A leucine on a loop near the end of the target chain was the landmark of this site, with nanobody side chains gathered around it. The target was a bacterial 7,8-dihydroneopterin aldolase, an enzyme of folate biosynthesis.

Target sequence: MAIDQIHIKDLLLRTIIGVNEDERHNKQDVVINITLYTDHTAAAASDDIANTINYKTIAKQTIKLVEESQFYLVEKMALEIVNLCLADPRVERAVVTVEKPGALRFTRSVGVTIDRTRADIGLTGTSA

Starting nanobody sequence: QVQLQESGGGLVQPGGSLRLSCAASGSTSSIMVMGWYRQAPGKQRELVAAIYLFGTTEYADSVKGRFTISRDNAKNTVYLQMNSLKPEDTAVYYCTAMDFRTLKQYWGQGTQVTVSS

In silico complex, binder last:
């Protein structure tokens, strides 16, 4: 089980998110935190960027996914982001938190965390 | 929904080469991985090769060094270059894709590859 981590912290974006009528027509802040679990052994031994996860590309694709989206539920947004992170087979597990700051009175934010491993996705055979 | 169209199969002599193509159409912007499975008569379907969204490739041990998977992003097309073909490579080859939004896996109809003298 890989325990080494890459962090993308406090990615602040604006998008359409939520079920209420005002939310469907007005963009809101979302704060996204991503942790990628991988094995740093080859990257650390080689000092070669070819042996590390391209977290800049993952972040760029996350930004595109979120800014072009109109999700109703933060759960769905977080799930799609976690699946995108797992689109690199060297990512063994991804943990994604999506928060809506100020969405509920008396809280800093409300949000969800989705935690998935490579075993939760991947190509399957269906020929039986 | 994603539709996959395979081409390039056929009959070839041992030691020969073939290039399979798989063109994806429909909702292709969220495809996270495309690849090839094969199924020989009386055997279970097995992964041959895959290419992931961010460029990493994966191969079955039995084809490493002989097969190369590649992608043309402008055409939404994945290729399997099969060199040094053996009778054991005879199978129906299926293109597959998985979408990161839904994790649905899509399949082509299959293309026959036959390696025989």
């Amino acid at each position: 089980m890989a325990i080494d981590q890459i962090h993308i912290k406090d990615l602040l974006l604006r998008t359409i998110i939520g079920v209420n009528e005002d939310e469907r027509h007005n963009k809101q802040d979302v704060v996204i935190n991503i942790t990628l679990y991988t094995d740093h052994t080859a990257a650390a031994a080689s000092d070669d960027i070819a042996n590390t996860i391209n977290y800049k590309t993952i972040a760029k694709q996350t930004i595109k996914l979120v800014e072009e989206s109109q999700f109703y539920l933060v759960e769905k947004m977080a799930l799609e982001i976690v699946n995108l992170c797992l689109a690199d087979p060297r990512v063994e597990r991804a943990v994604v938190t999506v928060e809506k700051p100020g969405a509920l009175r008396f809280t800093r934010s409300v949000g969800v965390t989705i935690d998935r491993t490579r075993a939760d996705i991947g190509l399957t055979g269906t020929s039986a | 929904q994603v539709q996959l169209q395979e081409s390039g199969g056929g009959l070839v002599q041992p030691g020969g080469s073939l290039r399979l193509s798989c063109a994806a159409s429909g909702s292709t912007s969220s495809i996270m991985v495309m690849g090839w499975y094969r199924q020989a008569p009386g055997k279970q379907r097995e992964l041959v090769a895959a290419i992931y969204l961010f460029g990493t490739t994966e191969y079955a041990d039995s084809v490493k060094g002989r097969f190369t998977i590649s992608r043309d992003n402008a055409k939404n097309t994945v290729y399997l270059q099969m060199n040094s073909l053996k009778p054991e490579d005879t199978a129906v080859y299926y293109c597959t894709a998985m979408d990161f939004r839904t994790l649905k896996q899509y399949w082509g109809q299959g293309t026959q590859v036959t390696v025989s003298s």

Numbering runs sequentially along each chain, without an antibody scheme. The structures were computed rather than measured, so read every effect on binding as a prediction.

That leucine, Leu123, lay beside a helical face of the target that included Ile58, Leu65, Asn83, Leu84 and Ala87. Each mutant carried substitutions in the nanobody and was compared with the baseline, the best design up to that point.

## Position 103

Basically, Leu103 to His pushed predicted binding sharply downward. In CDR3, the leucine had rested against the target's Asn83 and Ile121, and the mutant could not be placed reliably. A polar, flat imidazole was probably a poor partner for that isoleucine.

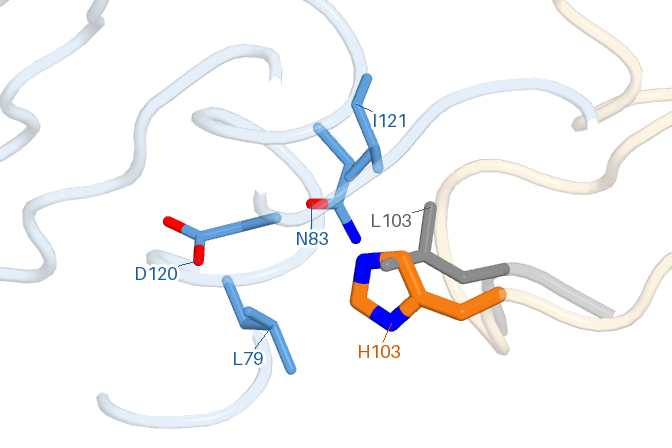
Leu103 to His, overlaid on the baseline pose near Asn83 and Ile121, with the old side chain gray, the new one orange and target residues blue. Throughout, dashed lines are the polar contacts of just the one model drawn; the text counts only contacts that most of the models share.

## Positions 53 and 103

Leu53 to Ile with Leu103 to Asn was strongly unfavorable for predicted binding, and no dependable pose emerged. Leu53, in CDR2, had touched the target's Ala87. Isoleucine moved its branch closer to the backbone, while asparagine brought a polar amide toward the target's Ile121. Either could have been responsible.

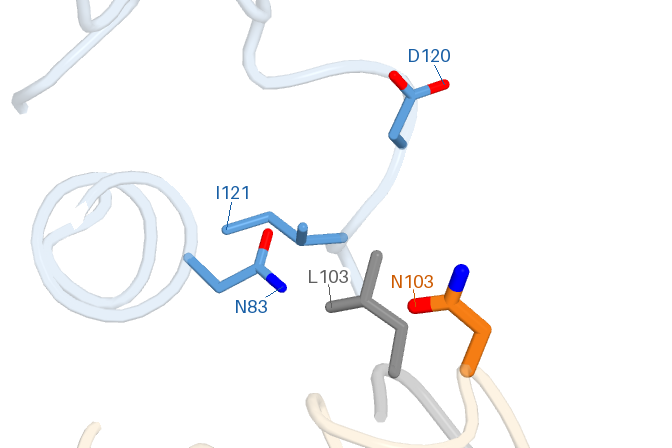
Leu103 to Asn beside the target's Asn83, Asp120 and Ile121.

## Positions 32 and 54

With Met32 to Val and Phe54 to Tyr, predicted affinity worsened greatly, leaving the pose uncertain. Met32, in CDR1, had reached the target's Ala87. Phe54, in CDR2, had lain among the target's Thr57, Ile58, Gln61, Leu84, Ala87 and Asp88. Valine may have fallen short, or the added hydroxyl may have been awkward to bury.

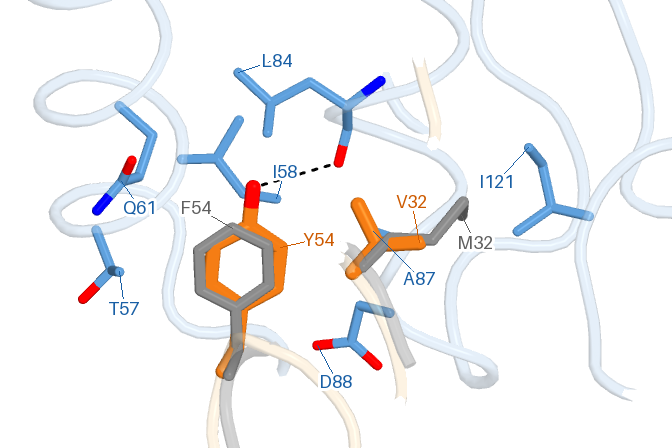
Met32 to Val and Phe54 to Tyr near the target's Ile58, Leu84 and Ala87.

## Positions 54 and 101

Phe54 to Asp plus Arg101 to Tyr drove modelled binding far downward, with no convincing complex. Aspartate brought charge to the greasy patch around the target's Ile58 and Leu84. Arg101, in CDR3, had made a backbone hydrogen bond to the target's Lys76 and a salt bridge to its Glu80, and tyrosine could not supply that positive charge. Both changes were plausibly costly.

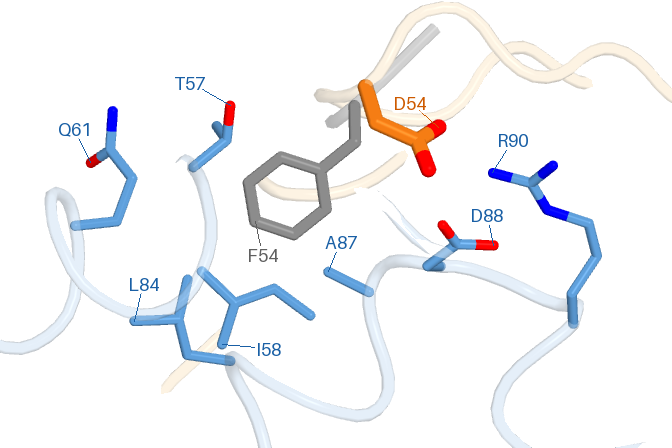
Phe54 to Asp, overlaid on the baseline pose near the target's Ile58, Leu84 and Asp88.

## Position 53

Leu53 to Phe was highly unfavorable for predicted binding. Leucine had leaned on the target's Ala87, whereas the mutant found no trustworthy pose. Both side chains are hydrophobic, which suggested that shape mattered here.

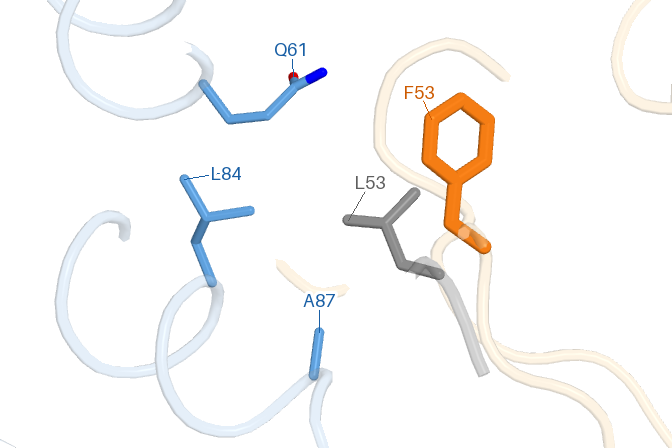
Leu53 to Phe, overlaid on the baseline pose near the target's Gln61, Leu84 and Ala87.

## Positions 52 and 53

After Tyr52 to Gly and Leu53 to Asn, computed affinity worsened steeply, and the pose was unresolved. Tyr52, in CDR2, had covered the target's Ala87 and Pro89. Losing that ring and making its neighbor polar presumably stripped nonpolar cover from the end of the target helix.

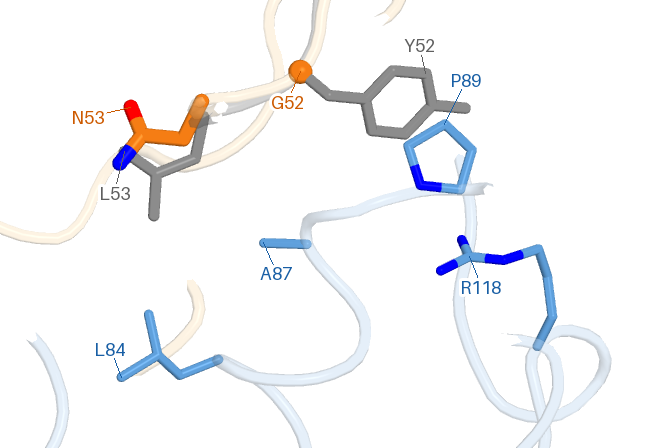
Tyr52 to Gly and Leu53 to Asn, overlaid on the baseline pose near the target's Ala87 and Pro89.

## Position 33

Val33 to Asn sent predicted binding a long way downward. This CDR1 valine had nestled against the target's Leu123, and the mutant gave no reliable placement. An amide there would likely have given up water without gaining a hydrogen-bond partner from the leucine side chain.

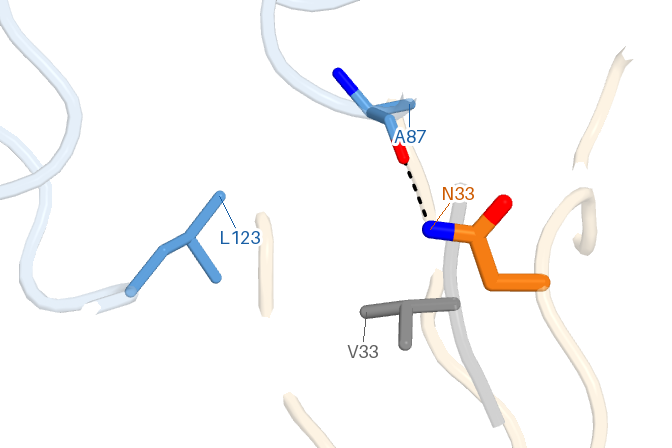
Val33 to Asn beside the target's Ala87 and Leu123.

## Positions 53 and 100

Leu53 to Pro with Phe100 to Tyr was very unfavorable for modelled binding, and the complex was poorly defined. Phe100, in CDR3, had pressed against the target's Leu65, Asn83 and Leu84, with a backbone hydrogen bond to Asn83. A hydroxyl may have disturbed that fit, or proline may have bent CDR2 away from the target's Ala87.

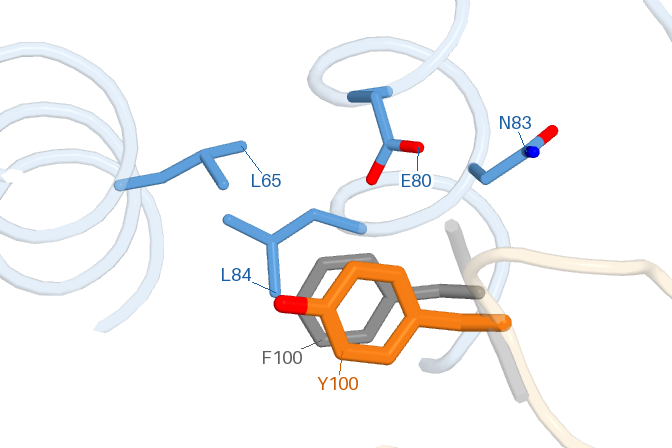
Phe100 to Tyr among the target's Leu65, Glu80, Asn83 and Leu84.

## Position 29

For Ser29 to Phe, predicted affinity worsened greatly. This CDR1 serine had made no consistent contact with the target, yet the mutant lacked a credible pose. The contacts did not explain the result.

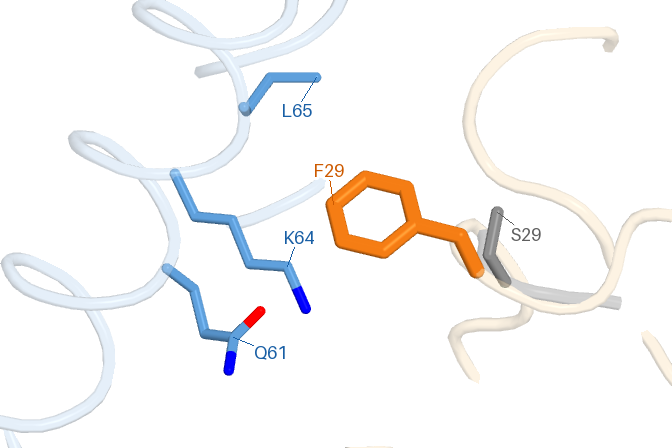
Ser29 to Phe near the target's Gln61, Lys64 and Leu65.

## Position 103 again

Basically, Leu103 to Phe pushed computed binding far downward, with no settled pose. The side chain stayed nonpolar, but a rigid ring perhaps fitted poorly where leucine had met the target's Asn83 and Ile121.

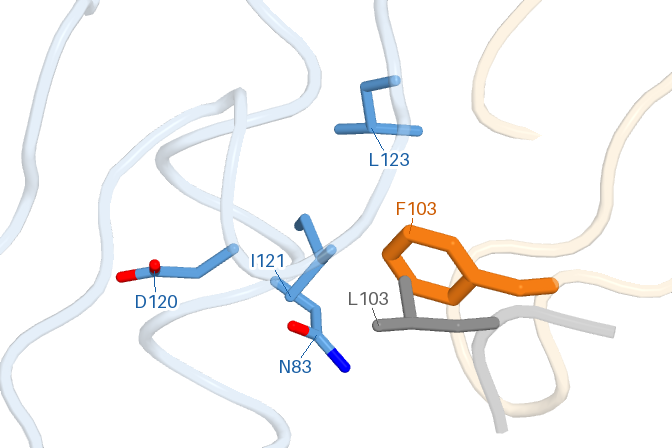
Leu103 to Phe near the target's Asn83, Ile121 and Leu123.

## Position 53 again

Leu53 to Ala was strongly unfavorable for predicted binding, and the mutant could not be positioned with confidence. A methyl group may not have reached the target's Ala87. Since phenylalanine had also fared badly, this position seemed to need something close to leucine's size and shape.

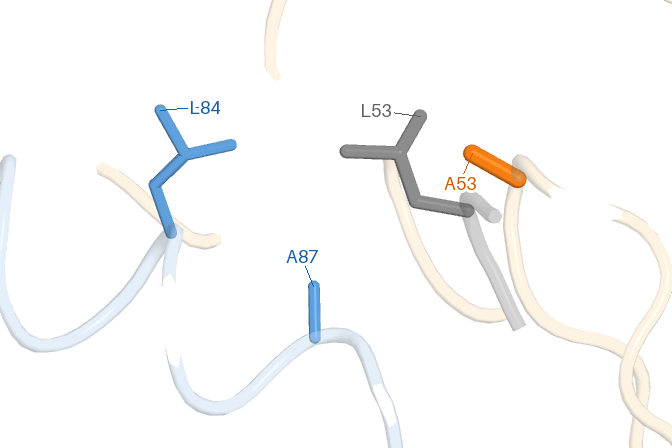
Leu53 to Ala, overlaid on the baseline pose near the target's Leu84 and Ala87.

## Positions 98 and 100

With Met98 to Phe and Phe100 to Ile, modelled affinity worsened sharply, and no firm pose remained. Met98, in CDR3, had lain along the target's Gly122 and Leu123. A stiff ring may have crowded that loop, or isoleucine may have covered the target's Leu65 and Leu84 too thinly.

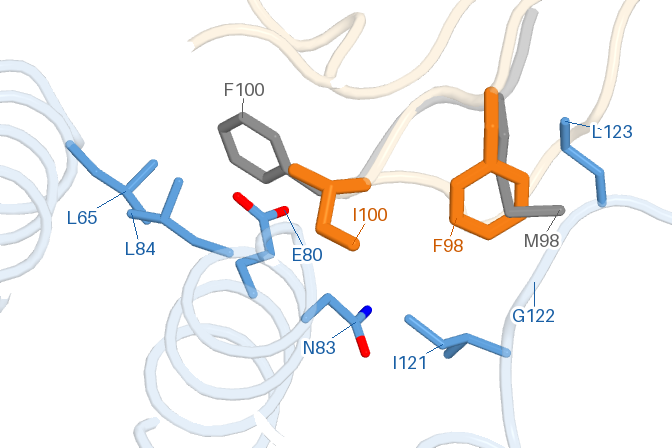
Met98 to Phe and Phe100 to Ile, overlaid on the baseline pose near the target's Leu65, Leu84 and Leu123.

## Positions 56 and 103

Thr56 to Ile plus Leu103 to Met moved predicted binding far downward. In CDR2, Ile56 kept threonine's contact with the target's Pro89 and added Arg90, while Met103 still met the target's Asn83 and Ile121. These contacts did not account for the drop: touching more residues was no guarantee of a better design.

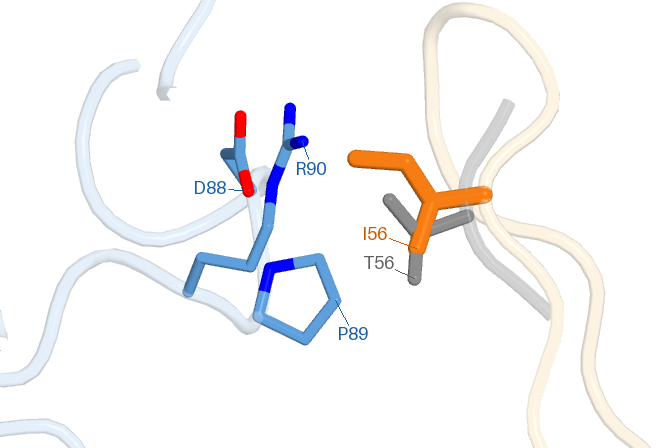
Thr56 to Ile beside the target's Asp88, Pro89 and Arg90.

## Positions 52 and 103

Tyr52 to Trp with Leu103 to Ile was favorable for predicted binding. Trp52 still covered the target's Ala87 and Pro89, and Ile103 still met its Asn83 and Ile121. With the partners unchanged, the gain may have come from a broader ring or a snugger aliphatic fit, though neither was tested alone. Both substitutions were carried into the new baseline.

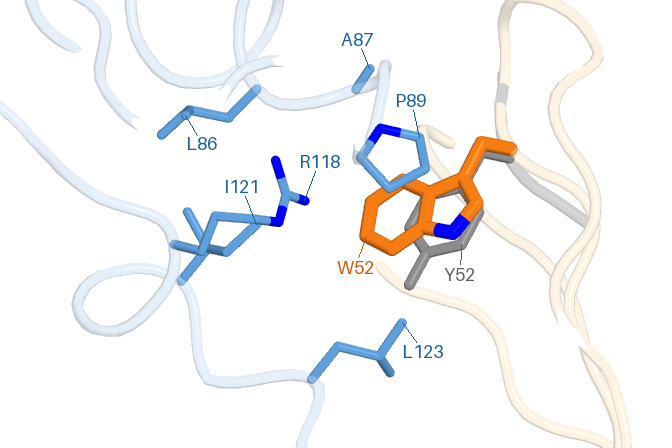
Tyr52 to Trp near the target's Ala87, Pro89 and Ile121.

## Positions 58 and 100

Following Glu58 to Ser and Phe100 to Val, computed affinity worsened greatly, and the pose became unreliable. The nanobody's Glu58, in CDR2, had touched the target's Pro89, while Phe100 had covered the target's Leu65 and Leu84. Shortening both side chains probably sacrificed packing, in unknown shares.

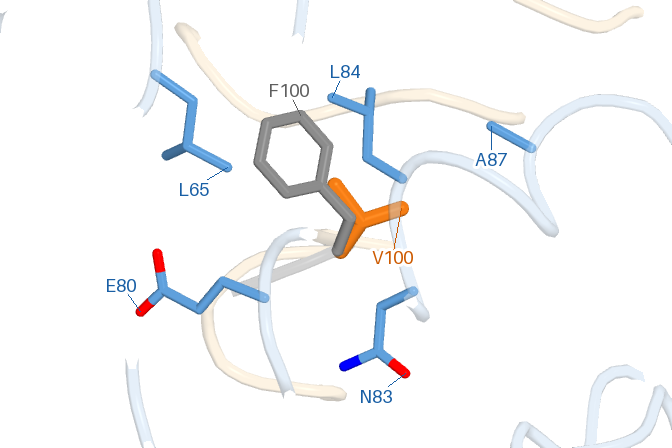
Phe100 to Val, overlaid on the baseline pose near the target's Leu65, Asn83 and Leu84.

## Positions 53 and 54

Leu53 to Met plus Phe54 to Ala pushed modelled binding steeply downward. Met53 only grazed the target's Gln61, Leu84 and Ala87, and Ala54 kept just Asp88 of the ring's former partners. Elsewhere, the nanobody's Met32 gained the target's Ile121, and its framework residues Tyr37 and CDR3 residue Thr96 gained Leu123. These additions apparently could not offset the loosened grip on the helices.

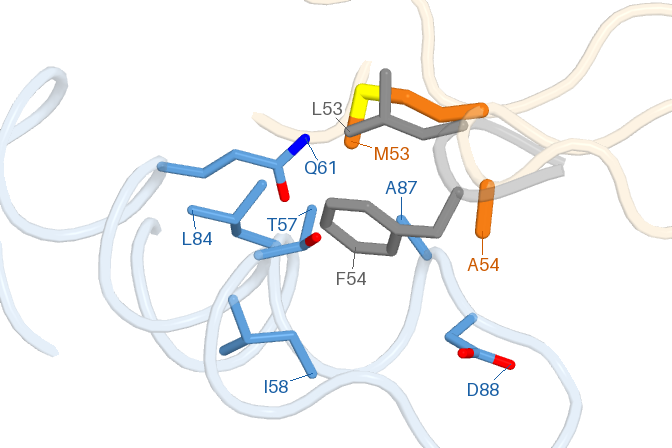
Leu53 to Met and Phe54 to Ala near the target's Gln61, Leu84, Ala87 and Asp88.

## Positions 54 and 56

Phe54 to Arg with Thr56 to Trp was highly unfavorable for predicted binding, and yielded no dependable complex. Arginine brought charge to the nonpolar patch at the target's Ile58 and Leu84, and tryptophan added considerable bulk beside its Pro89. Their effects could not be separated.

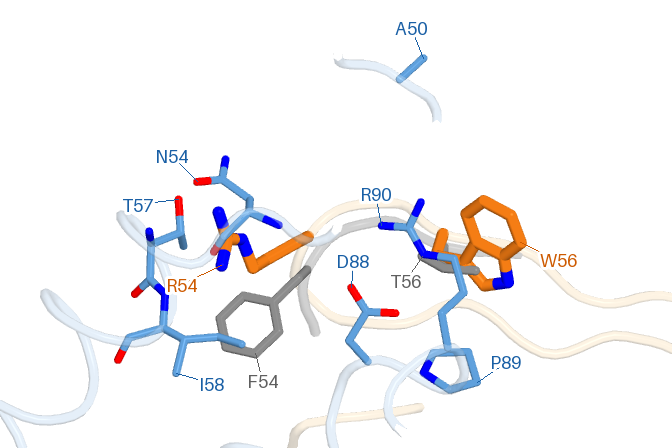
Phe54 to Arg and Thr56 to Trp, overlaid on the baseline pose near the target's Ile58, Pro89 and Arg90.

## Position 56

With Thr56 to Tyr, predicted affinity improved. Tyrosine kept the contact with the target's Pro89 and reached Arg90. Isoleucine had done so too, in a different background, so the benefit may have lain in how a flat ring met proline and arginine. Elsewhere, the nanobody's Met32 gained the target's Ile121, and Tyr37 gained packing and a hydrogen bond to the backbone of Leu123. Phe54 lost the target's Asp88, and Met98 lost Leu123. This mutant became the baseline.

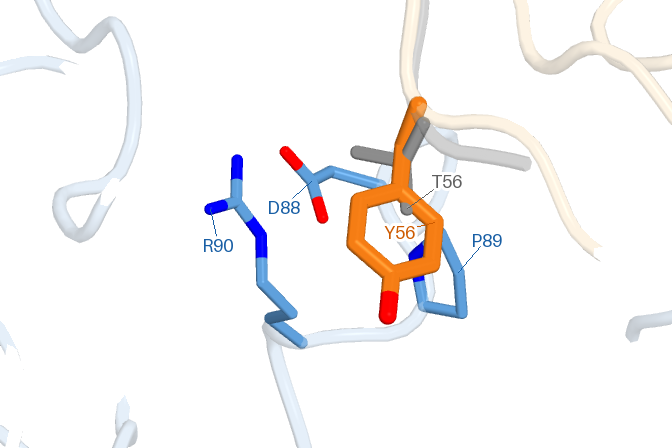
Thr56 to Tyr beside the target's Asp88, Pro89 and Arg90.

## What the predictions favored

The best design combined Tyr52 to Trp, Thr56 to Tyr and Leu103 to Ile. It was predicted to bind far better than the starting nanobody, with a confidently modelled interface.

Final sequence: QVQLQESGGGLVQPGGSLRLSCAASGSTSSIMVMGWYRQAPGKQRELVAAIWLFGYTEYADSVKGRFTISRDNAKNTVYLQMNSLKPEDTAVYYCTAMDFRTIKQYWGQGTQVTVSS

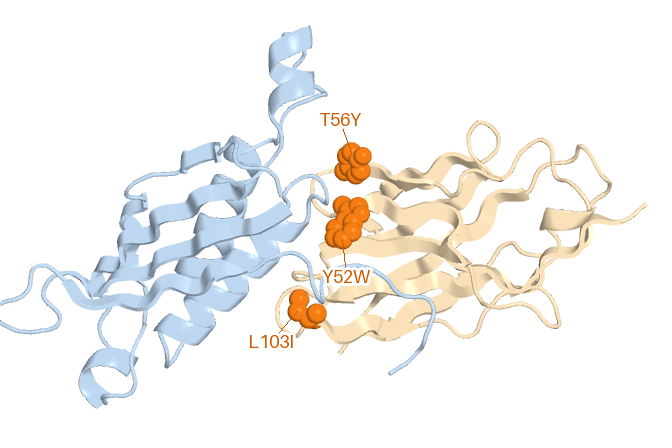
The final complex, with the target pale blue, the nanobody pale orange and the substituted side chains as orange spheres.

On the target's helices, the predictions favored keeping Phe54 against Ile58 and Leu84, Phe100 against Leu65 and Asn83, and Leu53 against Ala87, with Arg101 pairing with Glu80. Neither phenylalanine nor the arginine was replaced alone, so the case for each was indirect. Around the target's Pro89 and Arg90, they favored aromatic side chains, specifically Trp52 and Tyr56.

Along the target's Ile121 to Gly125 loop, the preferred design offered nonpolar Val33, Met98 and branched aliphatic Ile103, with Tyr37 and Gln105 hydrogen bonding to the target backbone. The predictions argued against polar groups facing the target's Ile121 or Leu123, rings at nanobody position 103, resizing Leu53, and phenylalanine at position 29, even though the original serine made no steady contact.